Antibody Fv variants against the PpiC domain of SurA

Target, the PpiC domain of the chaperone SurA from Colwellia psychrerythraea: VEEVKASHILIKPSIILSDEKAKSLLQGFLNQIDAGEATFEELAKEHSEGPTSVRGGDLGWADPKNYDPAFTEALATMKKGGYHKPFRSSFGWHIIKLED

Starting Fv: VH: QVQLVQSGAEVKKPGASVKVSCKAFGYDFTFYSIHWVRQAPGQGLEWVGWIDPYNGKTNYAQKFQGRVTMTRDTSISTAYMELSRLRSDDTAVYYCARNLPVDYTPGIWGQGTMVTVSS VL: DIQMTQSPSSVSASVGDRVTIACRASESINSFLNWYQQRPGKAPQLLIYAASTLQSGVPSRFSGSGSGTDFTLTINSLQPEDFATYYCQQSKRLPMTFGGGTKLEIK

Predicted starting complex, target first:
């Protein structure tokens, strides 16, 4: 299985942040990126609740099978250079950028 | 194969310091945080803290604040935990553990390092 | 800190039995609960994360359920290698905290 190079942003639902709101926030980030108003890296550093936040969401090269099943499934649908719409994993809501 | 290999057992006197190492193999060391967790003989697990090897930032459990220092040397893919002013109740096995790819959950564990503090 | 309470503290069972272990959090941790197995003299090993997701390589006889404050680990057909101590652990809030453990012994 080939490794992929990806980045992600994680938003965790909480008492004050519903699943619907978390999903909406991530869609908003994608809209800002698309409009050239922010970069994926900037938004990840500012907002991501995952361990990759300090590196702009960078997961590096990894075998996709090493991820949570929902994350692996999302990667399988993506094309190189693309973004994945907000999706839910066991850890919360994500968007992905697939670089290679 | 992802693996964490820790330094050998230590025997120390009260008041001394100990520094335990945790060498990472099989992955890019700076992409994952390292947790430190201890287990006193016959007891449960206690989280000590964690370090992000990318930038060296740390978070320590309050109980250890002021006595623990976590560092890393990225050139040799090694994390360290130093505990000072040792007391007999610091006797424990100290584990390092690497988080999962997208979450801070400790996933891959080192073999543990026994630290014994006795007079 | 979030307190994690496991029950029972020990259980005696036979190969082939179904065993359940409970874990209760002192406040909601949503689904940010992990289960570890620790065999005598060995490091803990992650079994289940996010309450119900099996870690890669973990046999399907292990399962987890629950959310909020009440969680359960189930072993459906106990095997000789399953005799160990099991810990729950929350990862919602620092410091990460563990339950007191449940020792599973051969009857």
């Amino acid at each position: 299985v080939e490794e992929v190079k990806a980045s992600h942003i994680l938003i965790k639902p909480s008492i004050i942040l519903s699943d619907e709101k978390a999903k909406s926030l991530l869609q908003g980030f994608l809209n800002q990126i698309d409009a050239g108003e922010a970069t994926f890296e900037e938004l990840a550093k500012e907002h991501s609740e995952g361990p990759t936040s300090v590196r702009g969401g960078d997961l590096g090269w990894a075998d996709p099978k090493n991820y949570d099943p929902a994350f692996t499934e999302a990667l399988a649908t993506m094309k190189k250079g693309g973004y994945h719409k907000p999706f839910r994993s066991s850890f919360g809501w994500h968007i992905i950028k697939l670089e290679d | 194969q992802v693996q964490l290999v820790q330094s050998g057992a230590e025997v120390k006197k009260p008041g001394a310091s100990v520094k335990v190492s945790c060498k990472a193999f099989g992955y890019d060391f700076t992409f994952y945080s390292i947790h430190w967790v201890r287990q006193a003989p016959g007891q449960g697990l206690e989280w000590v803290g964690w370090i992000d090897p990318y930038n060296g930032k740390t978070n320590y459990a309050q109980k250890f604040q002021g006595r623990v220092t976590m560092t890393r040397d990225t050139s040799i893919s090694t994390a360290y935990m130093e505990l000072s002013r040792l007391r007999s109740d610091d006797t424990a096995v100290y584990y390092c553990a690497r988080n999962l790819p997208v979450d801070y959950t400790p996933g891959i564990w080192g073999q543990g390092t026994m630290v014994t503090v006795s007079s | 800190d979030i307190q994690m309470t496991q029950s029972p503290s020990s259980v005696s069972a036979s190969v082939g039995d179904r065993v359940t272990i409970a874990c209760r959090a002192s406040e909601s941790i949503n689904s940010f609960l992990n289960w570890y197995q620790q065999r005598p003299g060995k490091a803990p090993q992650l079994l289940i994360y996010a309450a119900s997701t099996l870690q890669s390589g973990v046999p399907s006889r292990f399962s987890g359920s629950g959310s909020g404050t009440d969680f359960t680990l189930t072993i459906n057909s106990l095997q000789p290698e399953d005799f160990a101590t099991y810990y729950c652990q929350q990862s919602k809030r620092l410091p990460m905290t563990f339950g007191g453990g449940t020792k599973l012994e051969i009857k």

Antibody residues are marked HC (heavy chain) or LC (light chain), and unmarked residues belong to the target. Numbering is sequential along each chain. All structures and binding effects were computed, and none was tested experimentally.

The site included a largely aromatic patch formed by target His8, Tyr67, Phe71 and Phe91, which faced HC CDR3. HC CDR1 and CDR2 met the stretch from Val54 to Gly60, while the LC lay against Lys12, Asp68, Ser90 and Phe91. Each step was compared with the parent, meaning the best design up to that point.

1. Next to the parent, the HC F31Y variant was predicted to bind far better. This CDR1 tyrosine kept the phenylalanine's backbone hydrogen bond to target Arg55 and its packing against Arg55, Asp58, Leu59 and Gly60. It also hydrogen-bonded to Asp58, so the gain probably came from adding a hydroxyl without sacrificing ring contacts. The edit was kept.

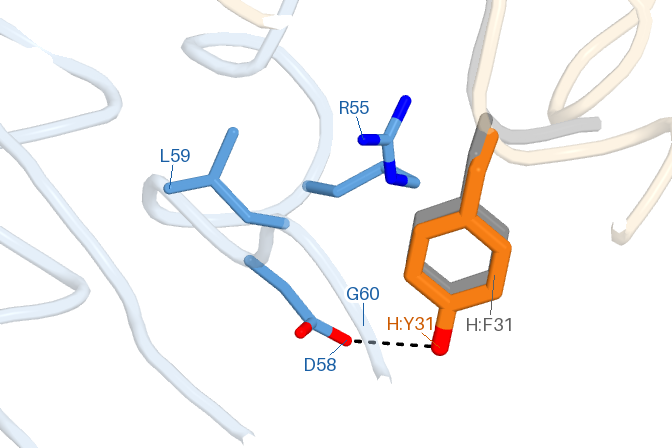
HC F31Y beside target Arg55 and Asp58 to Gly60, with the old side chain gray, the new one orange and the target blue. Throughout, dashed lines are the polar contacts of just the one model drawn; a bond that most other predictions lack is treated as absent in the text.

2. Against the target, LC Y49N performed far worse than the parent in the model. This framework tyrosine had hydrogen-bonded to target Asp68 and leaned on Phe91. The variant could not be placed reliably, so its contacts were unknown, but asparagine was plausibly too short to do both jobs. Tyrosine stayed.

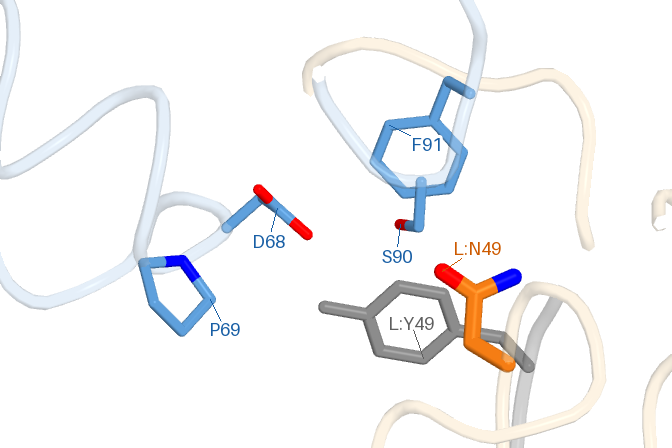
LC Y49N with target Asp68, Pro69, Ser90 and Phe91.

3. HC V102L appeared to improve predicted binding. In CDR3, valine had touched target His8, Tyr67, Phe71, Phe91 and His94. Leucine kept the first four and traded His94 for Leu59. Its extra carbon and different branching may have fitted this hydrophobic pocket more closely. It was carried forward.

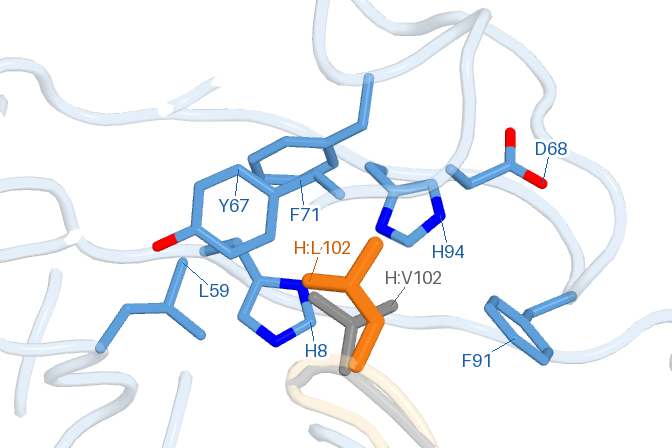
HC V102L among target His8, Leu59, Tyr67, Phe71, Phe91 and His94.

4. For HC L102Y, the model expected binding to fall sharply. Leucine had nestled between target Leu59 and the aromatic residues, whereas the tyrosine variant gave no trustworthy bound structure. A rigid ring with a polar tip may have been hard to accommodate. Leucine was retained.

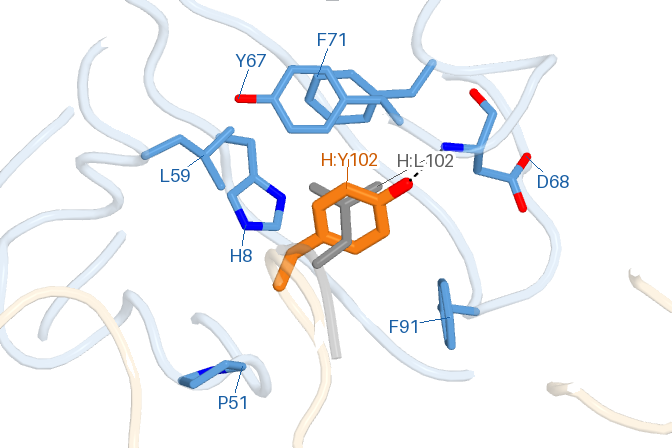
HC L102Y with target His8, Leu59, Tyr67, Phe71 and Phe91.

5. Compared with the parent, LC F32D was predicted to bind better. The CDR1 phenylalanine had rested against target Lys12, while aspartate made only glancing contact with it in this structure. Packing did not explain the gain, but attraction between the carboxylate and the positively charged lysine could have. The edit joined the parent.

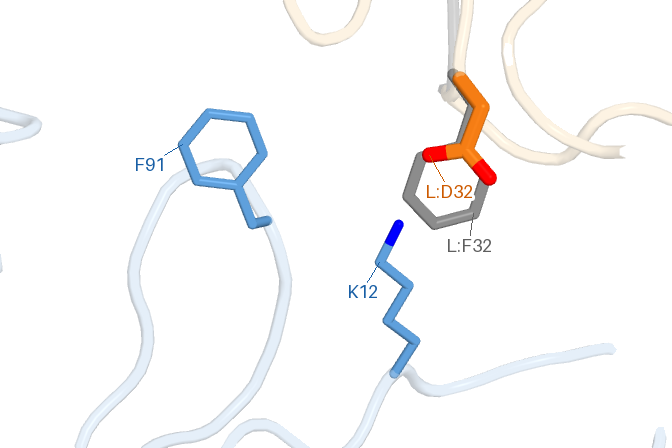
LC F32D near target Lys12 and Phe91.

6. In the model, HC Y104S performed far worse than the parent and was dropped. The CDR3 tyrosine had covered target Gly50 and Pro51, while serine only grazed Pro51. Aromatic rings sit well against proline and the exposed backbone at glycine, and serine probably offered too little surface to substitute.

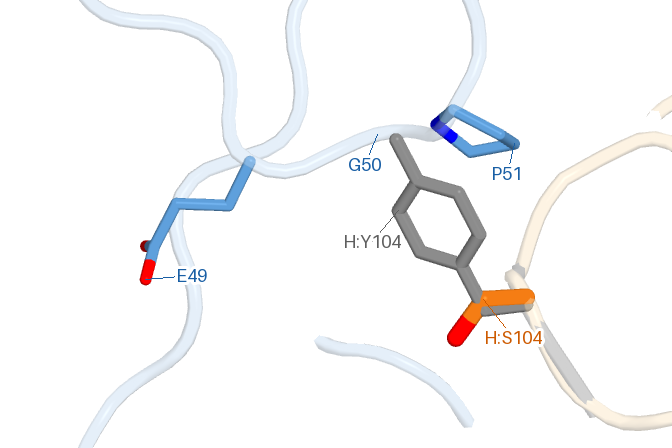
HC Y104S beside target Glu49, Gly50 and Pro51.

7. HC L102Y, tried again with LC Asp32 now present, appeared to impair predicted binding severely. This time tyrosine was placed, keeping all of leucine's partners, adding target Asp68 and His94, and hydrogen-bonding to the Asp68 backbone. Those contacts did not explain the loss, though crowding or the cost of burying a hydroxyl might have outweighed them. The parent stood.

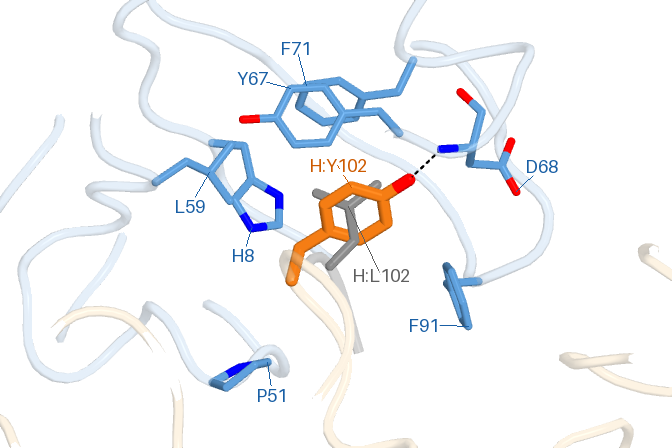
HC L102Y with target His8, Tyr67, Asp68, Phe71 and Phe91.

8. For HC S33L, binding was expected to rise. The CDR1 serine had made no consistent target contact, and leucine merely brushed target Pro51. Elsewhere, LC Tyr49 picked up contact with target Ser90. Leucine may have supported neighboring loops or subtly changed how the Fv sat, but the contacts left the cause unclear. The edit was kept.

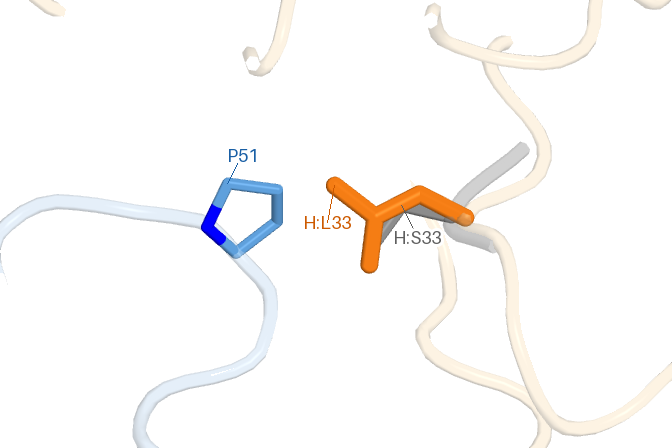
HC S33L near target Pro51.

9. Next to the parent, HC D103M was predicted to bind far worse. The CDR3 aspartate had formed a salt bridge with target Lys12 and touched Phe91. Methionine kept Phe91 and reached Leu10 but lost the bridge, and LC Tyr49 lost contact with target Ser90. Added hydrophobic contact apparently could not replace the charge pair, so aspartate stayed.

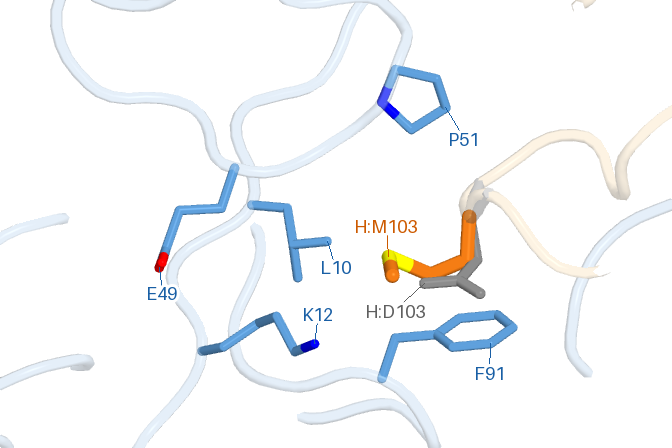
HC D103M with target Leu10, Lys12 and Phe91.

10. The reversion HC L102V performed worse than the parent in the model and was discarded, in agreement with step 3. Here valine touched all of leucine's partners, including target Leu59, plus His94. Simply reaching Leu59 therefore could not account for leucine's advantage, and closeness of fit seemed the likelier reason.

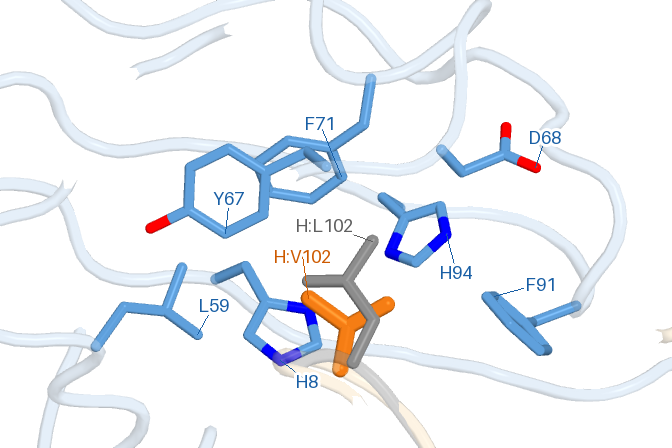
HC L102V among target His8, Leu59, Tyr67, Phe71, Phe91 and His94.

11. HC P101W appeared to weaken predicted binding greatly. The CDR3 proline had lain against target Tyr67. Tryptophan kept that contact, added Ala62 and Asn66, and hydrogen-bonded to the Asn66 backbone. However, target Ser90 lost both its contact with LC Tyr49 and its hydrogen bond to LC Thr53. The bulky ring, or the loss of proline's rigidity, may have shifted the Fv. Proline remained.

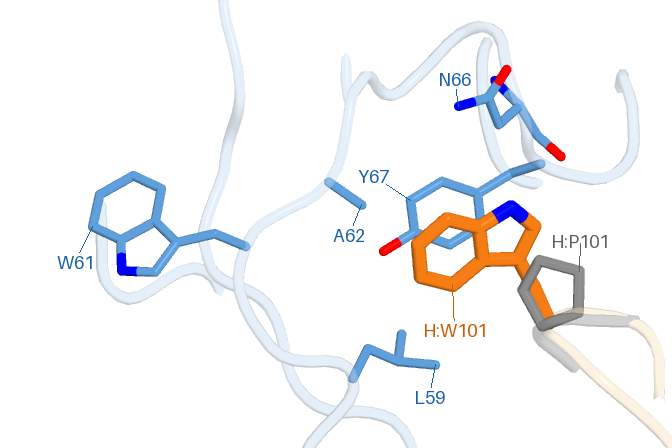
HC P101W beside target Ala62, Asn66 and Tyr67.

12. For LC N30S, the model expected binding to hold about level. The CDR1 asparagine had only skimmed target Pro13, Ser14 and Ile15, and serine made no lasting contact. These peripheral contacts seemed to contribute little, and the parent was left unchanged.

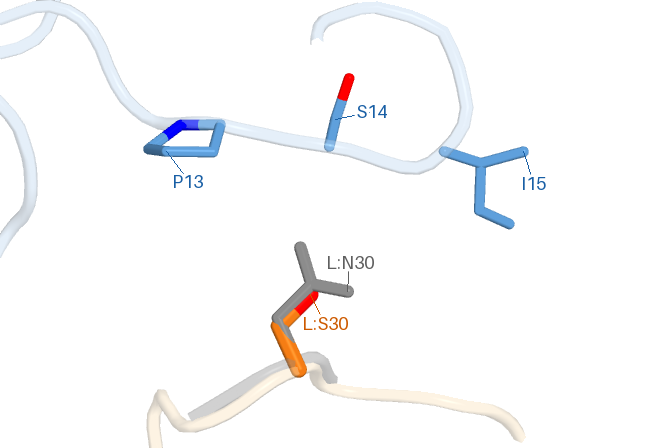
LC N30S near target Pro13, Ser14 and Ile15.

13. Relative to the parent, HC D103N was predicted to bind worse and was not kept. Asparagine preserved the contact with target Phe91 but gave up the salt bridge to Lys12. Because the two side chains are nearly the same size, this pointed to the value of the charge more cleanly than step 9 did.

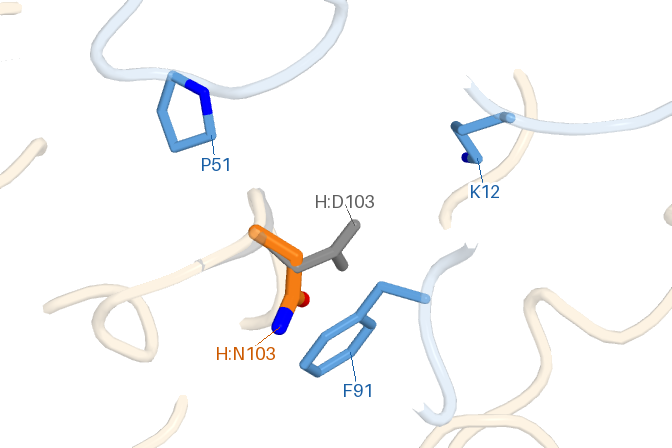
HC D103N with target Lys12, Pro51 and Phe91.

14. Against the target, HC L102I was computed to perform worse than the parent. Isoleucine touched the same target residues as leucine, although LC Tyr49 lost contact with target Ser90. Like valine, isoleucine branches next to the backbone, which may have suited this pocket less well. Leucine stayed.

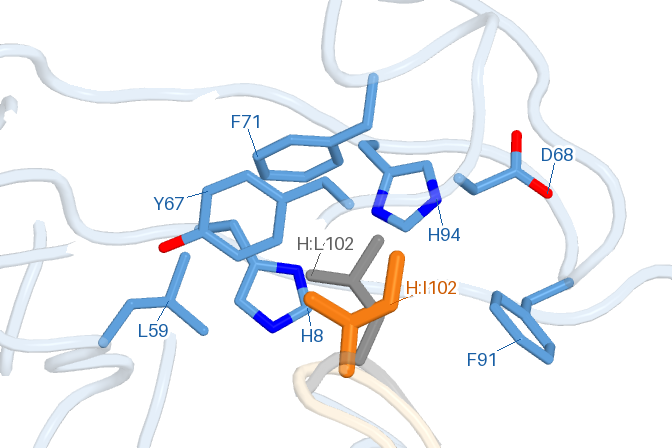
HC L102I among target His8, Leu59, Tyr67, Phe71 and Phe91.

15. LC A50L appeared to impair predicted binding severely. The CDR2 alanine had sat against target Ser90, and leucine reached Phe91 as well. Meanwhile, LC Tyr49 lost its hydrogen bond to target Asp68 and its contact with Ser90, and LC Asp32 lost the salt bridge it made to target Lys12 in the parent. The larger side chain probably wedged the LC away from its partners. The edit was dropped.

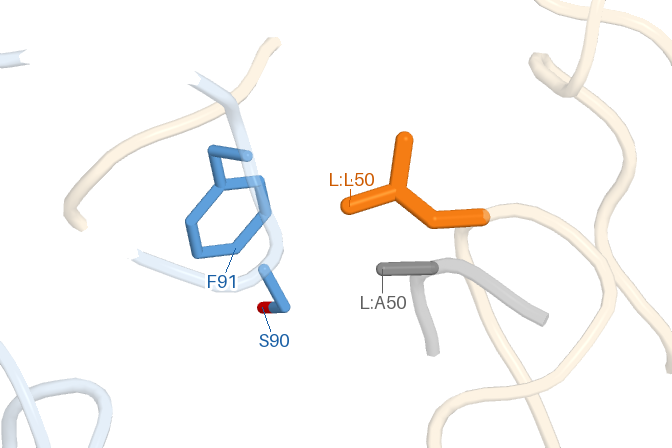
LC A50L beside target Ser90 and Phe91.

The best design combined HC F31Y/S33L/V102L with LC F32D and was predicted to bind far better than the start.

Final Fv: VH: QVQLVQSGAEVKKPGASVKVSCKAFGYDFTYYLIHWVRQAPGQGLEWVGWIDPYNGKTNYAQKFQGRVTMTRDTSISTAYMELSRLRSDDTAVYYCARNLPLDYTPGIWGQGTMVTVSS VL: DIQMTQSPSSVSASVGDRVTIACRASESINSDLNWYQQRPGKAPQLLIYAASTLQSGVPSRFSGSGSGTDFTLTINSLQPEDFATYYCQQSKRLPMTFGGGTKLEIK

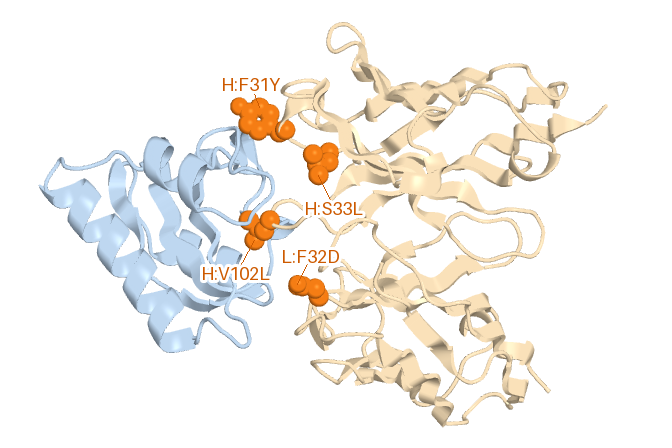
The final complex, with the target pale blue, the Fv pale orange and side chains that differ from the start as orange spheres.

The predictions favored an interface centered on HC CDR3. Leucine at HC 102 suited the pocket of target His8, Leu59, Tyr67, Phe71 and Phe91, flanked by compact HC Pro101 against Tyr67 and aromatic HC Tyr104 over Gly50 and Pro51. Negative charge was preferred near target Lys12, which formed salt bridges with both HC Asp103 and LC Asp32 in the final model.

Around that core, the models favored tyrosines that could both pack and hydrogen-bond to an acid: HC Tyr31 with target Asp58, and LC Tyr49 with target Asp68. Small LC Ala50 fitted against target Ser90, and leucine was preferred at HC 33 despite little direct contact. HC Tyr54 and LC Thr53 also met the target but were never varied.

The predictions argued against tyrosine or beta-branched residues at HC 102, removing the charge at HC 103, shrinking HC Tyr104 or LC Tyr49, and adding bulk at HC 101 or LC 50, where new local contacts came with losses elsewhere in the interface.